Editing a nanobody against a DNA methyltransferase repair protein

The target is methylated-DNA--[protein]-cysteine S-methyltransferase from Patescibacteria bacterium.

Target sequence: MNRFQYRVLKLTSEIPKGSITTYKILAEKLGTKAYKAVGSALKNNPTPIIIPCHRVVKSNGELGGFSSKVYRKEDLLREEGIEIKNNKIINFKERVYRF

Starting nanobody, numbered sequentially along the chain: QVQLQESGGGLVQAGGSLTLSCAVSGLSVSPDIMGWFRQAPGKEREFVAAIRIRLDRSYYTDSVKGRFTISRDNAKNTVFLQMNSLKPEDTAVYYCAAVYFLEDEETGAVSLIQYWGQGTQVTVSS

The two are predicted to dock like this:
């Protein structure tokens, strides 16, 4: 595991249930604008759910990608009390967690 | 050699309670996260609860919220799952997991490692 992915996953582990953050917020917390690289780091999360990569979404409130054969990202988020309509987070601004 | 030792499983009547424990050994540092997963026959292993060890913050799947409580000991190498108001659908093998964020100070090498216990059976009869 490279140091960038390690830092991404470590920050992701801090996101509380019922909250989301964005690829942009994560990247900027790490001092970078490499938003795509953050997405790749989360895609390769070896411990999904316990490290909650499903809580990272796009800045426009759209869900973005999620790599699981067992879980759907919207199902995980809805289980946490997050409403989703037309692939977008309802009350997005109220749900955003900033580190 | 990291090892996770689960205990506390068994047979209980619906509405009853059980306490599971999981002790981790083999490293001098505490885990960053510990948690519980469960697997019922014919189903996938599912998340139950986790605790961020240093921050003492816990989170739960909805089906157990308000009924289950995860906690840690003062040494930060054992976690407990207090299971109250048990239902037949809680019947499963319960697995402990420990997650470490490790950094080698000499080389700067980093790793994220997850360890699993062997599981303990919980059976809730109606």
């Amino acid at each position: 595991m490279n140091r960038f992915q390690y830092r991404v996953l470590k920050l992701t582990s801090e996101i509380p249930k019922g909250s989301i953050t964005t690829y942009k917020i994560l990247a900027e917390k790490l001092g970078t604008k490499a938003y795509k690289a953050v997405g790749s780091a989360l895609k390769n999360n070896p411990t999904p759910i316990i490290i909650p990569c499903h809580r990272v979404v796009k800045s426009n409130g759209e869900l973005g990608g999620f790599s699981s054969k067992v879980y759907r990202k919207e199902d995980l988020l809805r289980e946490e009390g997050i409403e989703i309509k037309n692939n977008k987070i309802i009350n997005f601004k109220e749900r955003v967690y900033r580190f | 050699q990291v090892q996770l030792q689960e205990s506390g499983g068994g047979l209980v009547q619906a509405g009853g309670s059980l306490t599971l424990s999981c002790a981790v050994s083999g490293l001098s540092v505490s885990p960053d996260i510990m948690g519980w997963f469960r697997q019922a026959p014919g189903k996938e292993r599912e998340f139950v609860a986790a605790i961020r060890i240093r921050l003492d913050r816990s989170y739960y799947t909805d089906s157990v919220k308000g009924r289950f409580t995860i906690s840690r000991d003062n040494a930060k190498n054992t976690v407990f799952l207090q299971m109250n108001s048990l239902k037949p659908e809680d019947t499963a093998v319960y697995y402990c997991a420990a997650v470490y964020f490790l950094e080698d100070e000499e080389t700067g090498a980093v790793s994220l490692i997850q360890y699993w216990g062997q599981g303990t059976q919980v059976t809730v009869s109606s």

Every structure here is a computer model, and every binding outcome is a prediction drawn from those models.

Problem 1. With the starting nanobody as the baseline, what does R57Y in CDR2 do?

Solution. The edit is predicted to be neutral, so the baseline stays. Binder R57 has no steady contact, whereas tyrosine rests against target P16. Binder R52 meanwhile stops packing against target E14, which may offset that gain.

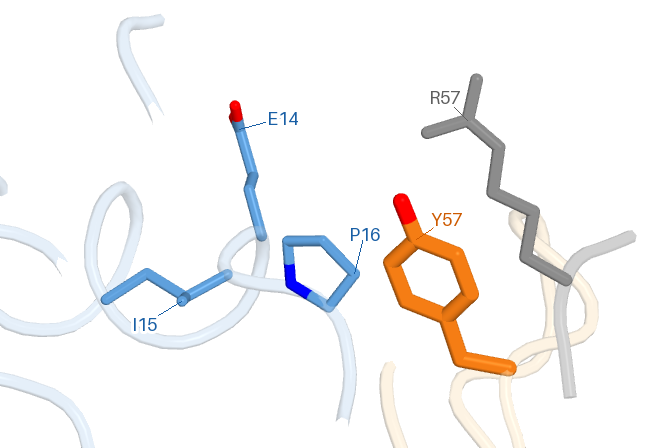
R57Y near target E14, I15 and P16, with the old side chain gray, the new one orange and target residues blue. Here and below, any dashes link polar atoms that lie close in one sampled model; the text follows the consensus of the predictions, so the two can differ.

Problem 2. How does L102I in CDR3 fare?

Solution. It is predicted to be harmless and is not kept. Both isomers only graze target Y6, so their shape probably matters little. A new contact between binder Y59 and target K17 brings no evident benefit.

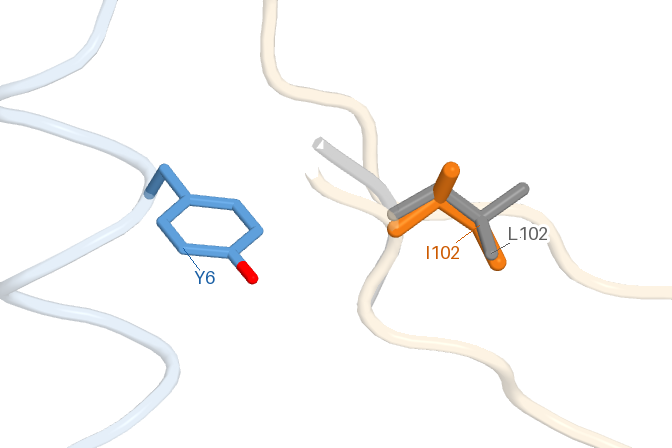
L102I beside target Y6.

Problem 3. What follows from R52Y+L112N, in CDR2 and CDR3?

Solution. The pair is predicted to be very harmful and is discarded. In the baseline, binder R52 hydrogen-bonds to the backbone of target E14, and binder L112 nestles against target M1, L9 and I51. The variant cannot be placed reliably. Polar asparagine may suit that greasy patch poorly, but this step cannot separate the edits.

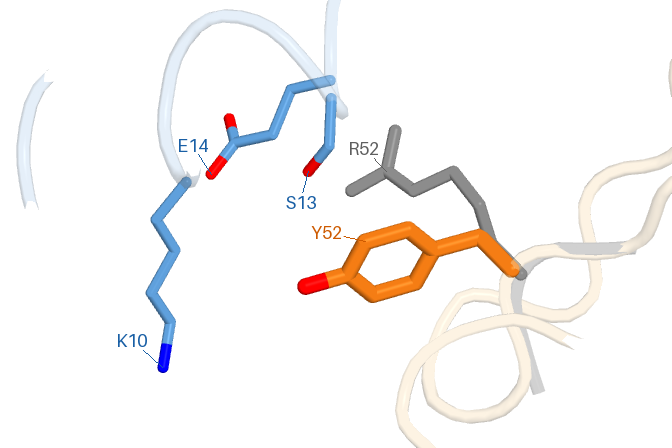
R52Y overlaid on the baseline pose, with target K10, S13 and E14.

Problem 4. What about R52K+L112F?

Solution. The predicted effect is neutral, and the baseline stands. Lysine bonds to the backbone of target S13 and I15 in place of E14, but sits near the like charge of target R55. Phenylalanine keeps target M1 and I51 and trades L9 for P46. Elsewhere, binder Q114 gains a hydrogen bond to target T47, while binder V99 loses target I50.

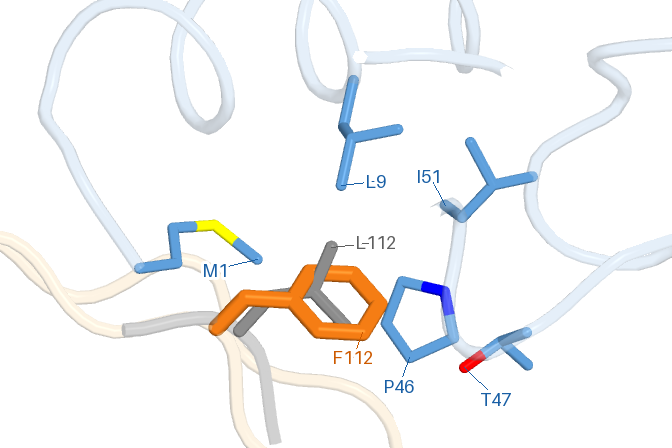
L112F among target M1, L9, P46, T47 and I51.

Problem 5. Does Y59F in CDR2 change anything?

Solution. It is predicted to be neutral and is set aside. Removing the hydroxyl costs a hydrogen bond to the backbone of target I50, leaving a ring that just brushes target I49, I50 and R55. That bond appears dispensable.

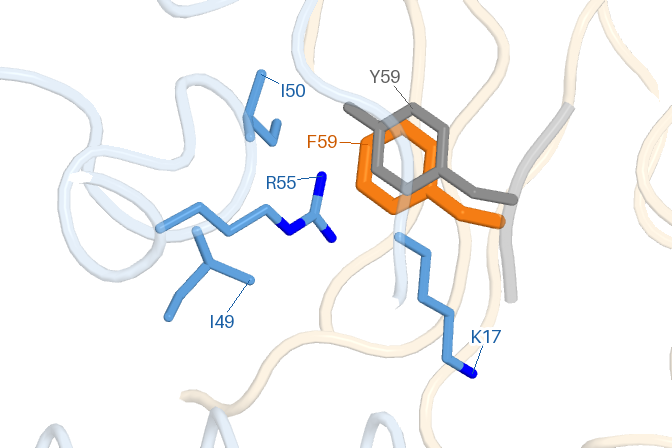
Y59F with target K17, I49, I50 and R55.

Problem 6. How does F101I+V110A in CDR3 turn out?

Solution. These edits are expected to hurt badly and are dropped. Binder F101 lies against target Y6, L9, K10, S13 and I51, and binder V110 against target R3 and Y6. Shrinking both plausibly removes much of the grip on this helix, though the variant's pose is uncertain and neither edit can be singled out.

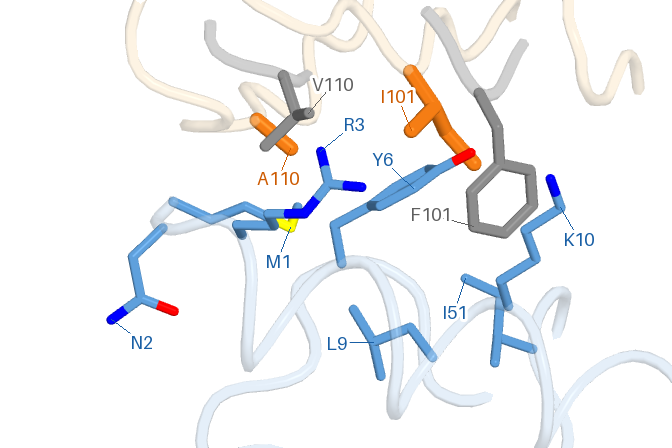
F101I+V110A with target R3, Y6, L9, K10 and I51.

Problem 7. What does F101Y do alone?

Solution. It is predicted to weaken binding greatly, so phenylalanine stays. No dependable pose emerges. Since the original ring is surrounded by target residues, including the nonpolar L9 and I51, an added hydroxyl may lack room or a bonding partner.

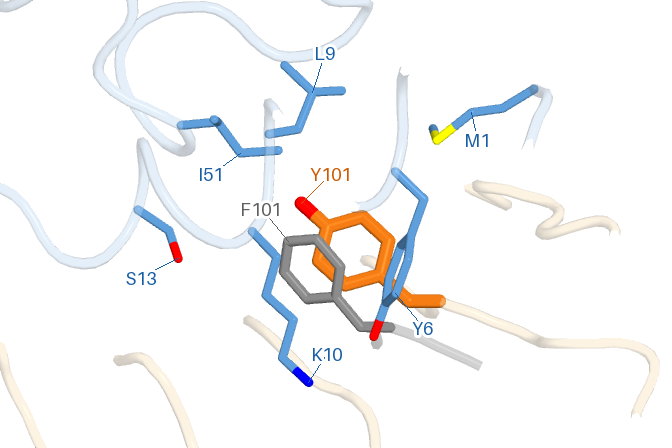
F101Y among target Y6, L9, K10, S13 and I51.

Problem 8. What is the effect of V110N?

Solution. The predicted effect is negative, and valine is retained. It covers target R3 and Y6, a job that asparagine's polar amide probably does less well. The variant's own contacts are too uncertain to confirm this.

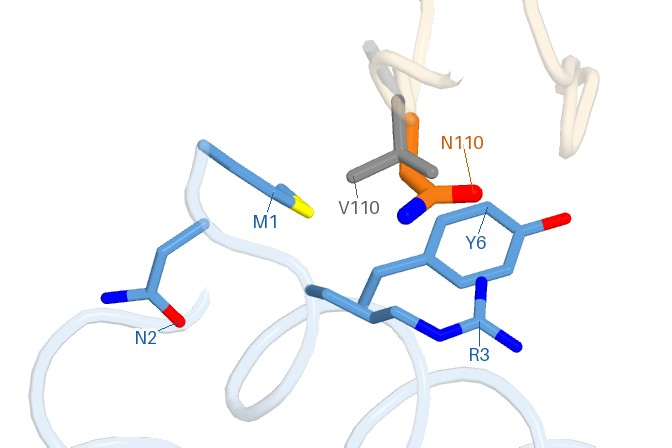
V110N near target R3 and Y6.

Problem 9. How does V99K in CDR3 compare?

Solution. It is predicted to be strongly deleterious and is rejected. Valine presses against target I50, as do binder I33 and F37. Burying a long, charged lysine in that hydrophobic cluster is likely costly, although the model offers no trustworthy pose.

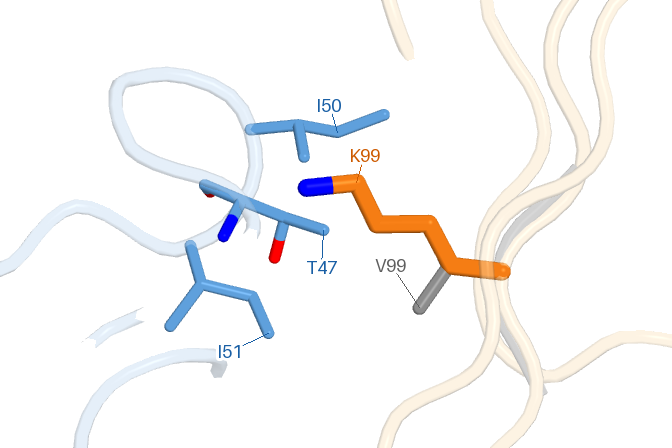
V99K overlaid on the baseline pose, with target T47, I50 and I51.

Problem 10. What happens with E103Y in CDR3?

Solution. The edit is expected to hurt and is not adopted. Glutamate forms a salt bridge with target R3, which uncharged tyrosine cannot reproduce. That loss is a likely cause, though the variant's placement is unresolved.

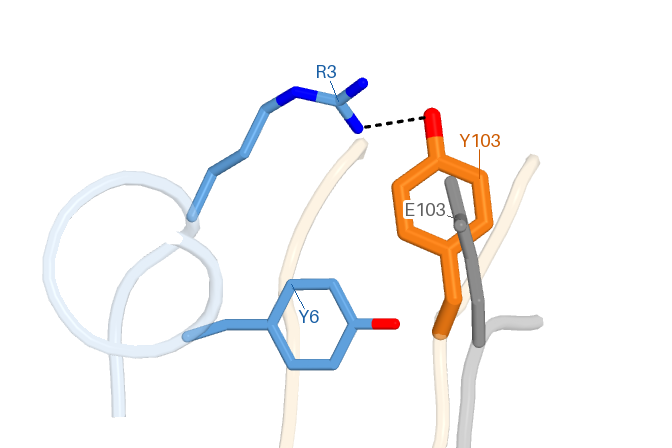
E103Y near target R3 and Y6.

Problem 11. How does I33V+E103F, in CDR1 and CDR3, perform?

Solution. The pair is predicted to be severely harmful, leaving the baseline unchanged. Phenylalanine also forfeits the salt bridge to target R3, while valine shortens a side chain that leans on target I50. No reliable pose results, and because the replacement at 103 differs from step 10, the extra damage cannot be assigned to I33V.

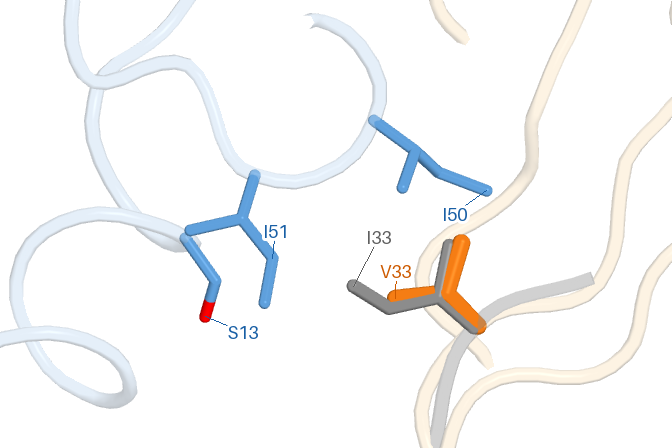
I33V overlaid on the baseline pose, with target S13, I50 and I51.

Problem 12. What does Y59W do?

Solution. It is predicted to be harmless and is not carried forward. Tryptophan exchanges the hydrogen bond to target I50 for packing against target K17 and I50. The three aromatic residues seem roughly interchangeable here.

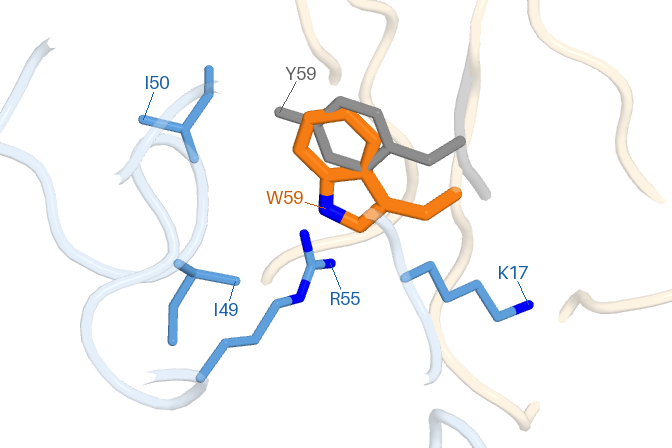
Y59W with target K17, I49, I50 and R55.

Problem 13. What comes of L55R+L112V, in CDR2 and CDR3?

Solution. The pair is predicted to be beneficial and becomes the baseline. Binder L55 has no lasting contact, while arginine just reaches target E14, an opposite charge. Valine at 112 keeps target M1 and L9, gives up I51 and adds Y6 and P46. Binder V99 also picks up target T47. Either edit, or both, could account for the gain.

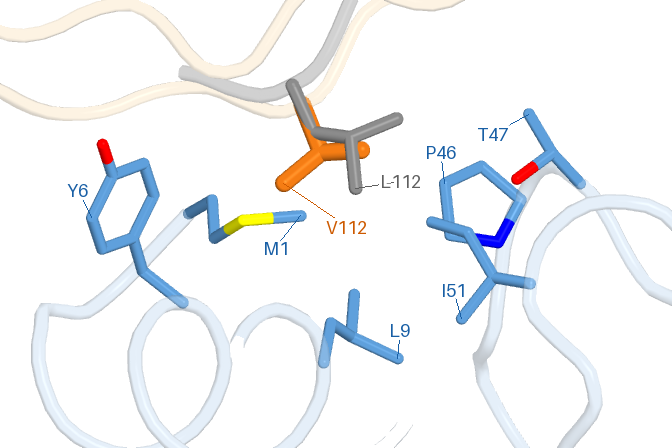
L112V among target M1, Y6, L9, P46, T47 and I51.

Problem 14. How does R54S in CDR2 fare?

Solution. The predicted effect is neutral, so arginine remains. Neither side chain holds a steady target contact, which probably explains the indifference. Binder R52 now lies near the like-charged target R55, with no apparent overall cost.

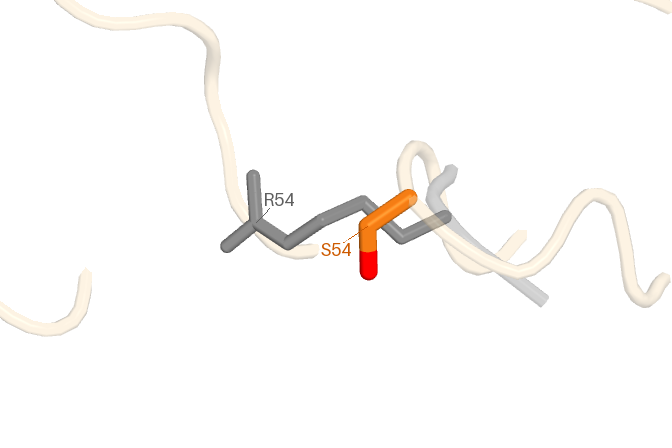
R54S, with no target residue close enough to be drawn.

Problem 15. What is the effect of Y59E?

Solution. It is predicted to strengthen binding greatly and joins the baseline. Tyrosine touches target K17 and bonds to the backbone of target I50. Glutamate keeps the K17 contact, bonds to that residue's backbone and forms a salt bridge with target R55. A negative charge appears to suit this basic patch as none of the aromatic rings does. Among other shifts, binder R57 engages target E14 and P16, binder K65 no longer crowds the like-charged target K17, and binder D62 leaves target E79.

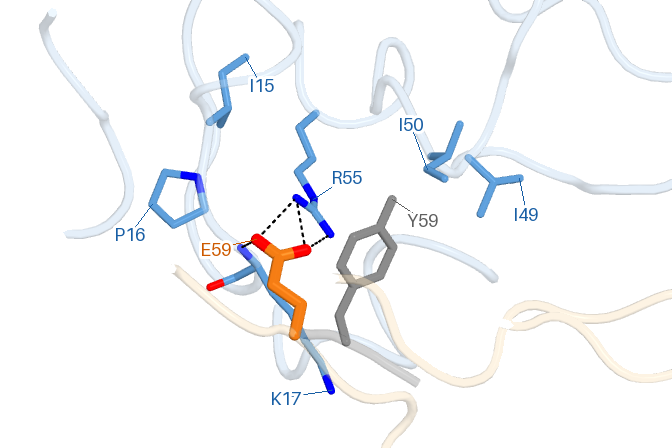
Y59E with target P16, K17, I50 and R55.

Problem 16. What does R52Y do on this baseline?

Solution. The edit is predicted to be helpful and is kept. Arginine here bonds to the backbone of target S13 and I50 but sits near the positive target R55. Tyrosine keeps the I50 bond, packs against that residue and sheds the charge, though binder R57 now approaches target R55. Binder F101 also gains a backbone hydrogen bond to target Y6. The predicted loss in step 3 may therefore reflect L112N or the different surrounding residues.

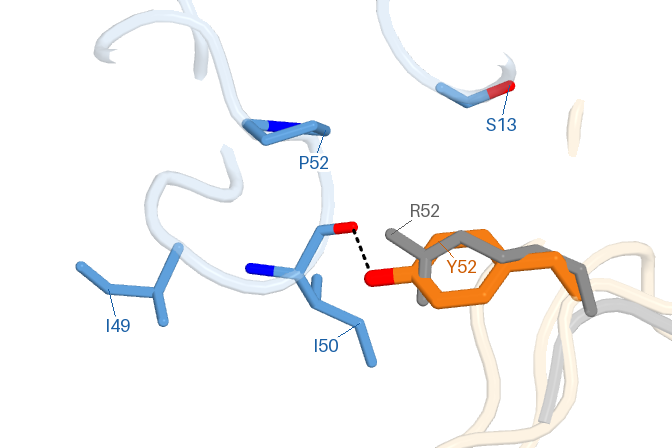
R52Y with target S13, I49, I50 and P52.

The best design overall carries R52Y+L55R+Y59E+L112V. It has a confidently modeled interface and is predicted to bind far better than the starting nanobody.

Final sequence: QVQLQESGGGLVQAGGSLTLSCAVSGLSVSPDIMGWFRQAPGKEREFVAAIYIRRDRSEYTDSVKGRFTISRDNAKNTVFLQMNSLKPEDTAVYYCAAVYFLEDEETGAVSVIQYWGQGTQVTVSS

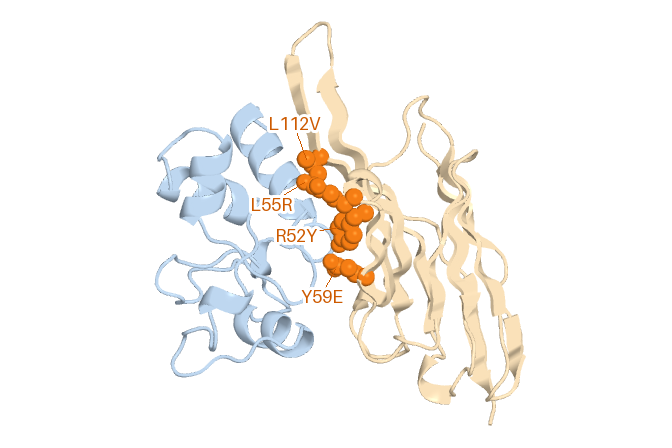
The final complex, with the target pale blue, the binder pale orange and the changed side chains as orange spheres.

The predictions favor a binder that surrounds target I50 with nonpolar and aromatic side chains, here I33, F37, A50, Y52 and V99. Along the target's N-terminal stretch, from M1 to K10, they favor phenylalanine at binder position 101 and hydrophobic residues at 110 and 112, with some latitude in size at 112.

They also favor matched charges: binder E59 against target R55 and K17, and binder E103 against target R3. Binder R55 pairs with target E14 in the final model, though its contribution is never isolated. Binder positions 54, 57 and 102 tolerate the substitutions tried. The changes predicted to be worth avoiding are lysine at 99, tyrosine at 101, asparagine at 110 and an aromatic ring in place of the acid at 103.